Side-chain swaps in a minibinder against an RloB domain

An arginine on one of the target's strands sits at the centre of the site, offering a positive charge at its tip and a nonpolar stem. The target is an RloB domain-containing protein from Nocardiopsaceae, possibly one domain of it, and the binder is a helical minibinder of 64 residues. All structures and outcomes here were computed, and none was measured.

Target sequence: MSKRRKRERRETSLDRRRPHREERRVYLVVCEGETEKRYFDTMKKHPDVRLHTVHARKAKHPQREIVVRSAAEAERDDYTERWAVFDTDGEDVAALVASAAREGIEAAPSTPTFETWLILHLRDHRSALVTGARAEKELRALPPRWNKGGTRFEDFAHGLQEACERAERLPPTGDPSTRIHQLVHALIRP

Starting binder: MEDYSPELQAIRRRRRRKKREIRREFGATPEGQDEVLERKDDLIFEGVAEELELELRRRRARRR

The two are predicted to dock like this:
Amino acid sequence: MSKRRKRERRETSLDRRRPHREERRVYLVVCEGETEKRYFDTMKKHPDVRLHTVHARKAKHPQREIVVRSAAEAERDDYTERWAVFDTDGEDVAALVASAAREGIEAAPSTPTFETWLILHLRDHRSALVTGARAEKELRALPPRWNKGGTRFEDFAHGLQEACERAERLPPTGDPSTRIHQLVHALIRP
Amino acid sequence: MEDYSPELQAIRRRRRRKKREIRREFGATPEGQDEVLERKDDLIFEGVAEELELELRRRRARRR
Repeated sequence: MSKRRKRERRETSLDRRRPHREERRVYLVVCEGETEKRYFDTMKKHPDVRLHTVHARKAKHPQREIVVRSAAEAERDDYTERWAVFDTDGEDVAALVASAAREGIEAAPSTPTFETWLILHLRDHRSALVTGARAEKELRALPPRWNKGGTRFEDFAHGLQEACERAERLPPTGDPSTRIHQLVHALIRP
Repeated sequence: MEDYSPELQAIRRRRRRKKREIRREFGATPEGQDEVLERKDDLIFEGVAEELELELRRRRARRR
């Protein structure tokens, strides 16, 4: 507890502080709903995936503008990157994405909803899904018979690489589309 | 100016006070740092929702 011990730790800490932020990266992922949060929370615990430190949080209202606002109000200096994950519901979100970028927030929209990203783990899908309800219906029909309250990354892990490839081949906007693969790439430790 | 009502300022001041309290209580250890982040963001997200509700109320009052 002596001052000298603290001083020596501070000197070592200053040397440690010289290493760049790459030693510990902390990501905030603000989600619109519980499905997204459960996906990332269970991904953090999966033995085959190594992530940087990830704080997946649900905004208090399931509205994409509130997700972005919540991410922007989180302290910039606490996080390597702050991400907003939201559904487009088929609407044009370019203005919201631009607004997020002005606040230093990365946006990861999915069209029509996050379930688009989940489907891509299980099979290729290029035709319009139109609504979140249809995306959910398509997803529930696929093995292993997903249900919304039971979303676990374990059920999707085997298809993660394929999901990223499928998402990359889709147009960056339109139905279906998703940017979640770029978020996943940011979260995964090299 | 209408953006900075006394009610809105009270919400923001309370949030700032609670953030300081969280840092004092949990921030002394490395393990506490992640707890600080979680608790701060809980307050922040609650505050965003409160400010939205206040703003909607104020807009309806102005429209009468």

The central arginine, target R57, initially paired with binder D42 and lay against binder F45. The binder's second helix ran across the site, from target R24 and H55, past the acidic E73, E75 and D78, to K60 and I66. Each design was made from the current lead, at first the starting binder, and compared with it. Swaps always refer to the binder.

1. The swaps F45L, E51M and L52Y were predicted to boost binding, and this design became the current lead. On the second helix, L45 stayed against target R57 and K60 but gave up V30, K58 and S70, while M51 grazed target E73. Y52 kept target I66, reached H61 and hydrogen-bonded to Q63. Its longer, polar-tipped ring may have offset the smaller footprint of L45.

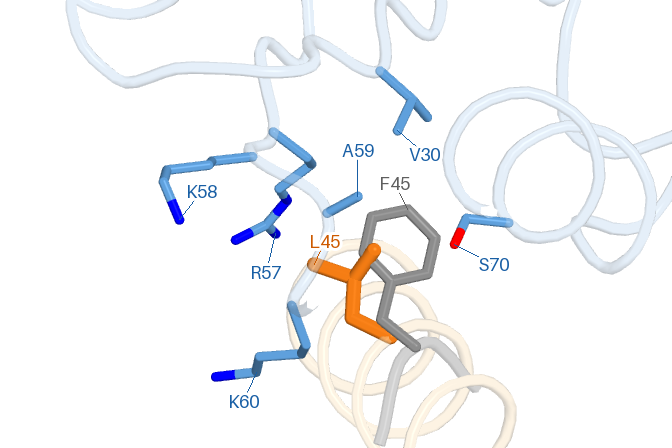
F45L beside target V30, R57, K60 and S70, with the old side chain gray, the new one orange and target residues blue. Throughout, dashed lines are the polar contacts of just the one model drawn; the text counts only contacts that most of the models share.

2. With I44Y, E46A and Y52H, predicted affinity fell sharply, and no reliable binding mode emerged. I44 had rested against target S70, E73 and A74, where a tyrosine may be too bulky. Histidine may also have fallen short of the contacts made by Y52, whereas E46 had only brushed target K60.

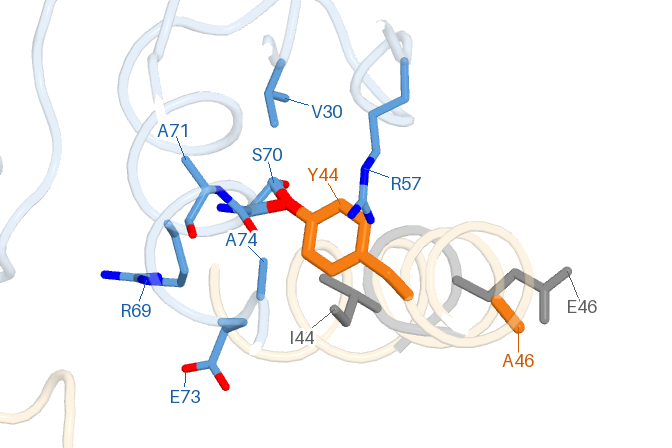
I44Y and E46A near target R57, S70, E73 and A74.

3. Combining K19A, A28G, Q33F and D41M improved predicted binding, and all were carried forward. D41 had hydrogen-bonded to target H55 and Y79 and paired with R57. M41 instead lay against target L28, R57 and S70, suggesting that a flexible nonpolar chain suits this spot. A19 lost a salt bridge to target E75, G28 stayed clear in the binder's loop, and F33 skimmed target R17, R21 and R24. Binder R12 also gained a salt bridge to target E73.

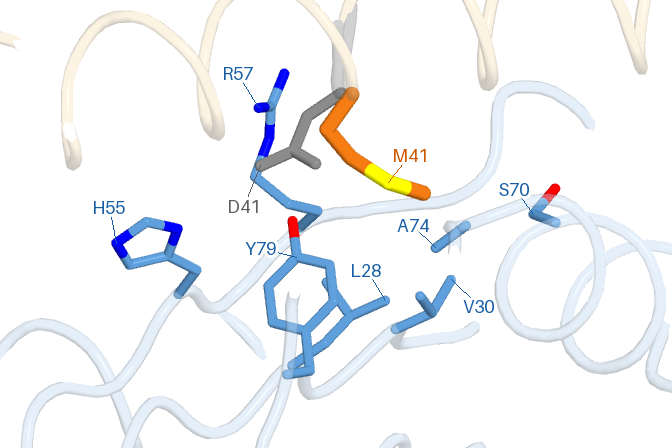
D41M among target L28, H55, R57, S70 and Y79.

4. The design carrying F26Y, D34F and L37A was expected to be a weaker binder. F34 lay against target R24 and V26 but could not reproduce the aspartate's salt bridge to R24 or hydrogen bond to H55, a plausible cost. A37 kept target D78 while losing H55 and Y79. Position 26, on the first helix, remained outside the interface.

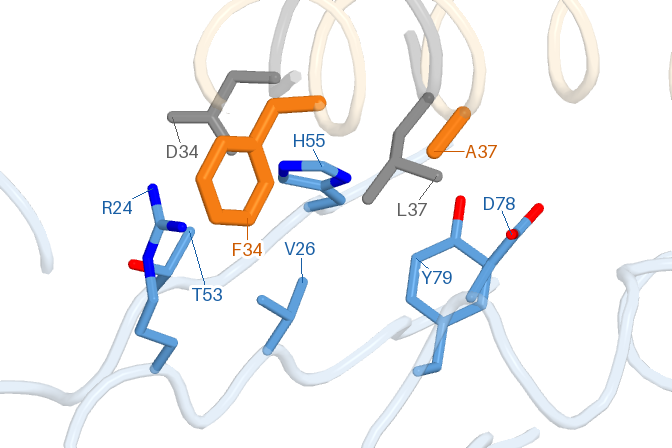
D34F and L37A near target R24, V26, H55, D78 and Y79.

5. F33M, D34N, D42S and V48I together were predicted to destabilize the complex severely, leaving the binder's placement uncertain. D34 and D42 had paired with target R24 and R57, so removing both negative charges was a likely cause. Isoleucine also added bulk where V48 met target R69 and E73, while F33 had made only glancing contacts.

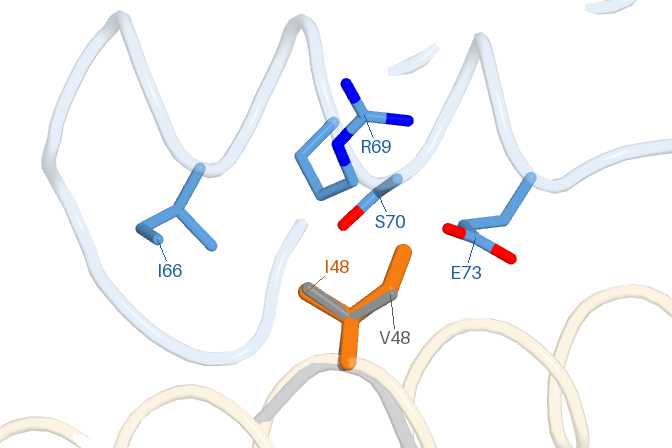
V48I, overlaid on the earlier design's pose, beside target I66, R69, S70 and E73.

6. After D3K, L37A and L56E, predicted binding was essentially unchanged, and the current lead was kept. Positions 3 and 56 lay off the interface. A37 only grazed target H55, D78 and Y79, against which the leucine had rested. That bulk therefore seemed dispensable, pointing to D34F as the likelier liability in design 4.

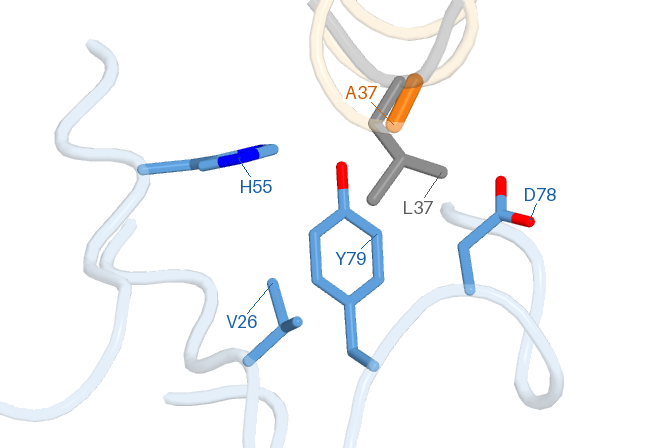
L37A beside target V26, H55, D78 and Y79.

7. Predicted affinity fell with R12K, V48Q and A49S. Q48 formed hydrogen bonds to target R69 and E73, and S49 added one to target H61, but K12 lost the arginine's salt bridge to target E73. The new bonds may not have repaid that loss, or the cost of drawing polar side chains out of water.

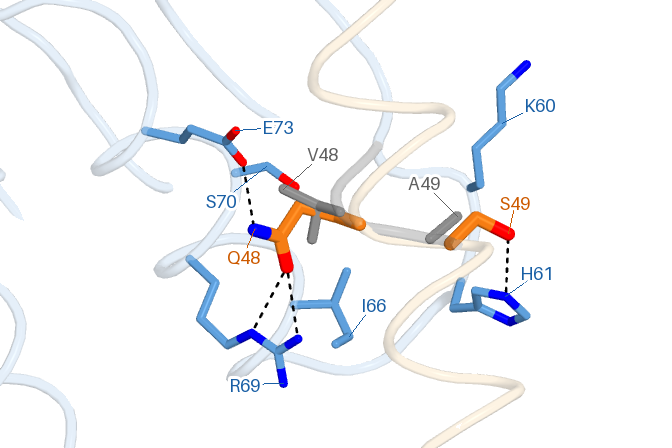
V48Q and A49S near target K60, H61, R69 and E73.

8. The swaps R15K, I44T and V48F were predicted to diminish binding greatly. F48 extended to target I66, but T44 lost target A74, and neither K15 nor the unchanged binder R12 paired with target E73. Lysine keeps the charge of arginine but lacks its reach and forked tip. The larger ring may also have shifted the binder.

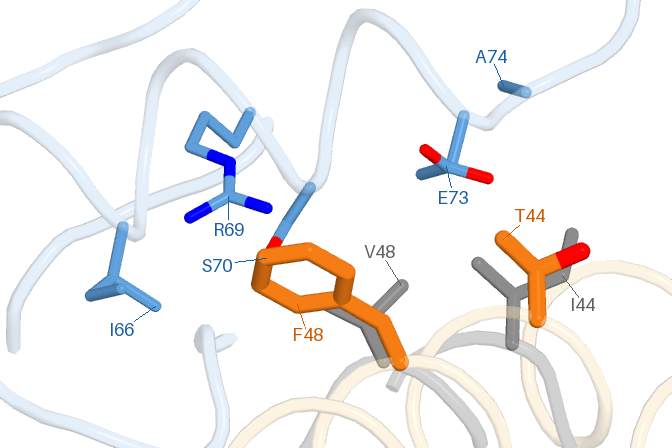
V48F and I44T near target I66, R69, E73 and A74.

9. With F33Q, E46D and V48W, predicted binding was reduced. Q33 lost its light contact with the target's arginines, while D46 gained a salt bridge to target K60. W48 reached target I66 and S70 and hydrogen-bonded to E73. However, binder R12 parted from target E73 and binder L45 from target K60, again suggesting that a large ring at 48 disturbed other contacts.

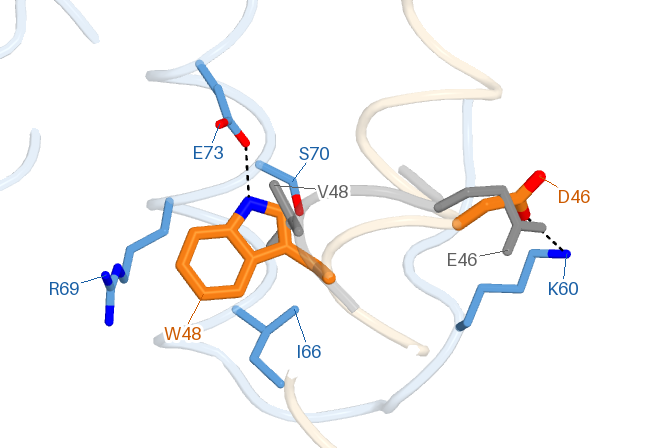
V48W and E46D near target K60, I66, R69 and E73.

10. R12K, P30S, M41T and D42M gave a design expected to be a far weaker binder, with no dependable docking arrangement. M41 and D42 had both engaged target R57, through nonpolar contact and charge respectively, so changing both probably undermined the centre of the site. R12 had paired with target E73, whereas P30 had no lasting contact.

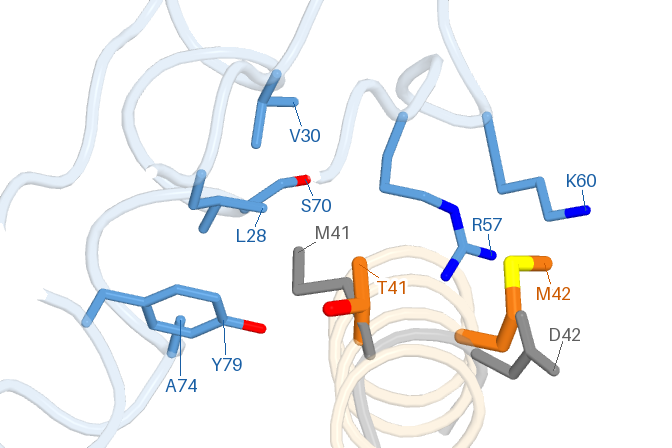
M41T and D42M, overlaid on the earlier design's pose, near target L28, R57 and K60.

11. Introducing R15M, L37F, L45E and V48M caused a steep fall in predicted affinity, and the complex could not be modelled with confidence. M15 lacked the charge that had paired with target E73, and E45 put a charge where leucine had covered target R57 and K60. Larger or longer chains at 37 and 48 may also have crowded target H55 and R69, respectively.

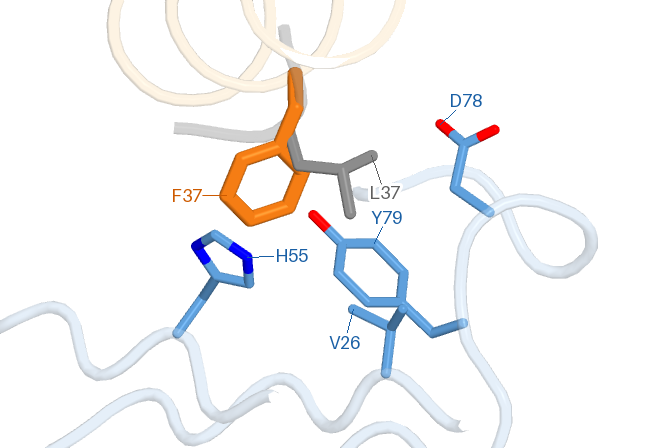
L37F beside target V26, H55, D78 and Y79.

12. The set L37A, E38L, I44V and Y52F was predicted to destabilize the complex strongly, and its geometry remained unresolved. E38 had touched target H55 and held R57 by a salt bridge and a backbone hydrogen bond. Leucine cannot form that salt bridge, and F52 lacked the hydroxyl suited to target Q63. The other swaps trimmed side chains facing target D78 and A74.

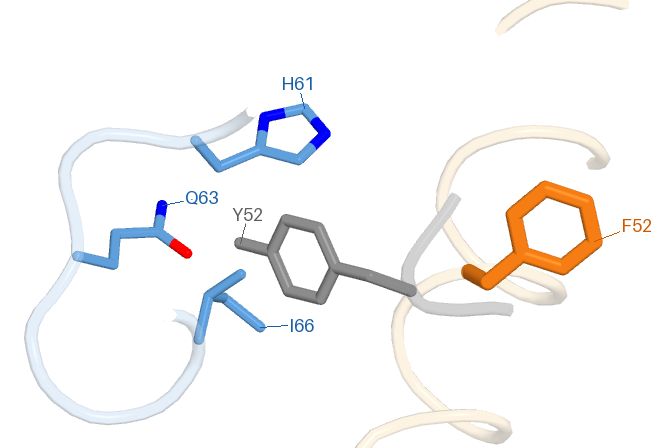
Y52F, overlaid on the earlier design's pose, beside target H61, Q63 and I66.

13. For D34S, I44L and E53Y, predicted binding was greatly reduced, with no trustworthy fit to the target. Serine removed the charge facing target R24, as in the other replacements of D34. L44 changed the branching against target E73 and A74, and Y53 replaced a glutamate hydrogen-bonded to target H61. Their effects could not be separated.

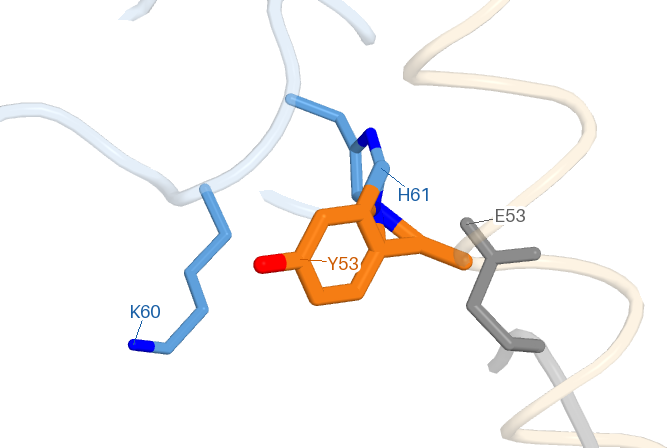
E53Y beside target K60 and H61.

14. D34W, K40Y, M41L and V48L were predicted to diminish binding severely, and the binder found no well-defined position. Aromatic rings replaced the charges that had paired with target R24 on one side and E75 and D78 on the other, probably a heavy loss. The leucines also reshaped the surfaces facing target L28 and R69.

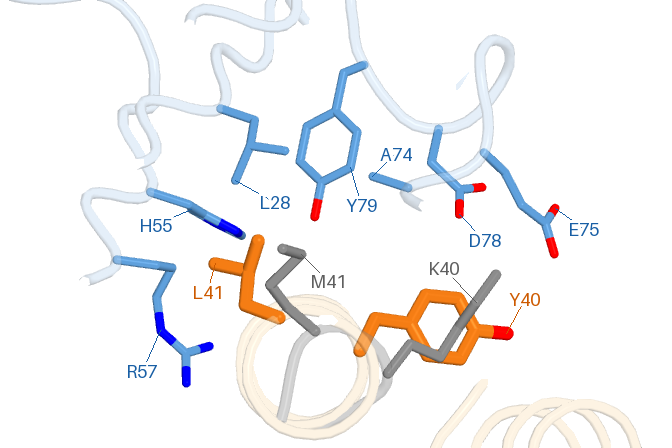
M41L and K40Y, overlaid on the earlier design's pose, near target L28, R57, E75 and D78.

15. A much weaker binder was expected from R15H, F33E, D42Q and L45K, for which no credible complex was obtained. Q42 removed a negative partner of target R57, while K45 brought a positive charge toward R57 and K60, plausibly repelling both. H15 was a poor substitute for the arginine paired with target E73, and E33 replaced a marginal contact.

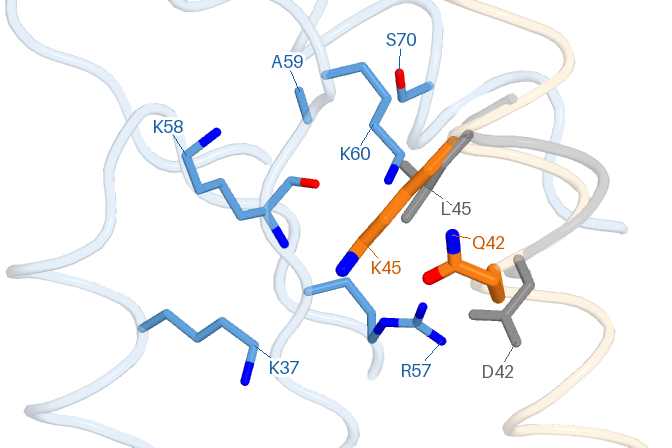
L45K and D42Q, overlaid on the earlier design's pose, near target R57, K58 and K60.

16. With R12K, M41V, A49W and E53Y, predicted affinity dropped substantially. W49 spread across target K60, H61 and I66, but K12 lost target E73, V41 lost S70 and Y53 lost H61. Binder D34 also separated from target H55. Bulk at one end of the helix may have loosened the other.

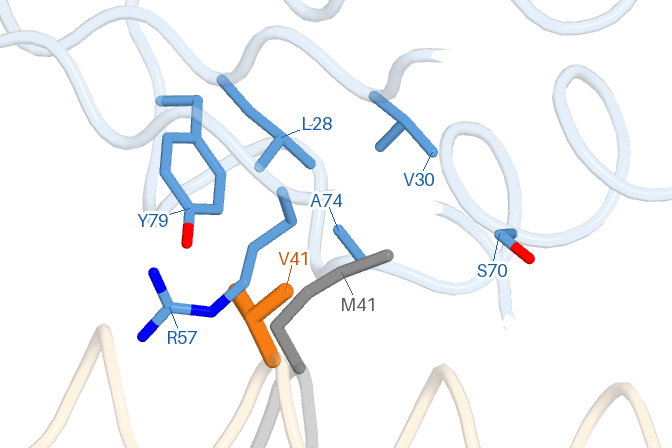
M41V among target L28, V30, R57 and A74.

17. P6R, L37A, I44V and G47S were predicted to stabilize the complex, making this design the current lead. A37 retained only target D78, V44 kept target E73 and A74, and binder M41 gained A74. R6 and S47 did not engage the target, so contacts explained little of the gain, although replacing glycine may have steadied the helix. The tolerance of A37 and V44 pointed to E38L or Y52F as the problem in design 12.

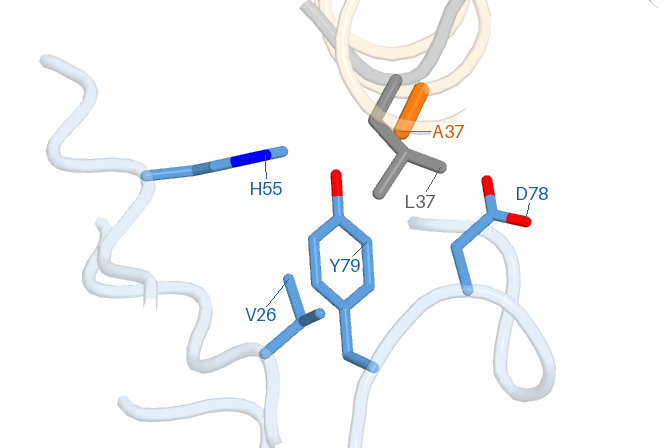
L37A beside target V26, H55, D78 and Y79.

18. Predicted affinity rose with E2D, L8I, A49L and L54V, which were all retained. Only position 49 touched the target, with leucine offering more nonpolar surface than alanine to the stem of target K60. Binder R15 and M51 settled against target E73 and binder V48 against target S70, while binder E53 lost target H61. A subtle reseating of the binder may have contributed.

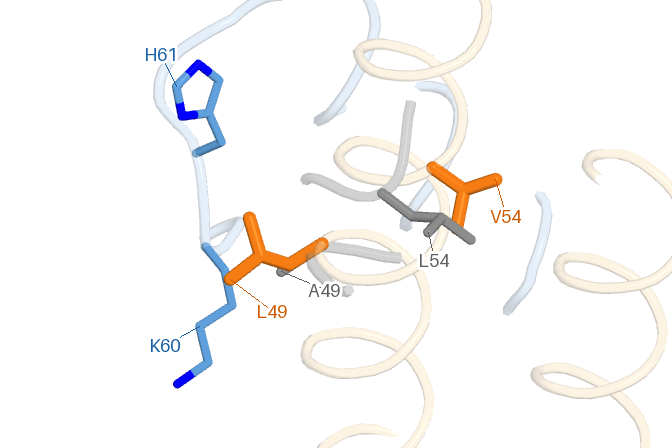
A49L and L54V near target K60 and H61.

Design 18 was the best overall, combining the swaps of designs 1, 3, 17 and 18. Its interface was modelled with confidence, and it was expected to be a far stronger binder than the starting sequence.

Final binder: MDDYSREIQAIRRRRRRKAREIRREFGGTPEGFDEVAERKMDLVLESVLEMYEVELRRRRARRR

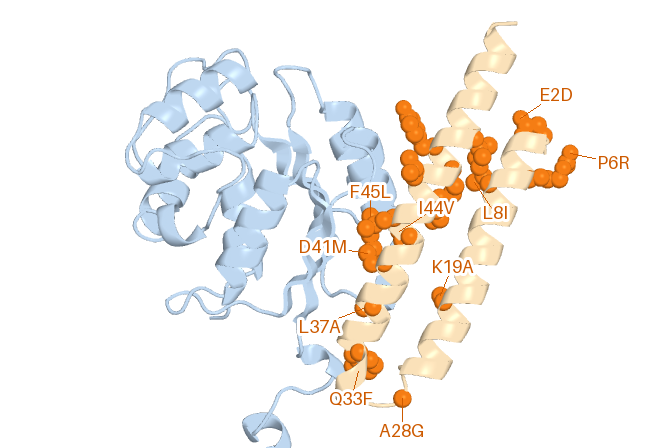
The final complex, with the target pale blue, the binder pale orange and side chains that differ from the start as orange spheres.

Because swaps were made in groups, the preferences of single positions remain inferences. The predictions favored a nonpolar strip along the binder's second helix: a long, flexible methionine at 41 against target L28, R57 and A74, leucines at 45 and 49 against target K60, and compact valines at 44 and 48 against the helix bearing target E73. Tyrosine at 52 covered target H61 and I66, and alanine sufficed at 37.

Around that strip, they favored complementary charges: binder D34 for target R24 and H55, E38 and D42 for target R57, and K40 for target E75 and D78. Arginines at binder positions 12 and 15 paired with target E73, and the final model added salt bridges from binder R23 to target E75 and from binder E46 to target K60.

The changes to avoid, according to the predictions, were neutralizing 34, 38, 40 or 42, replacing the arginines at 12 or 15 even with lysine, shortening M41, charging position 45, and putting larger or polar side chains at 48. Extra contacts at one position were not predicted to help when established salt bridges were lost along with them.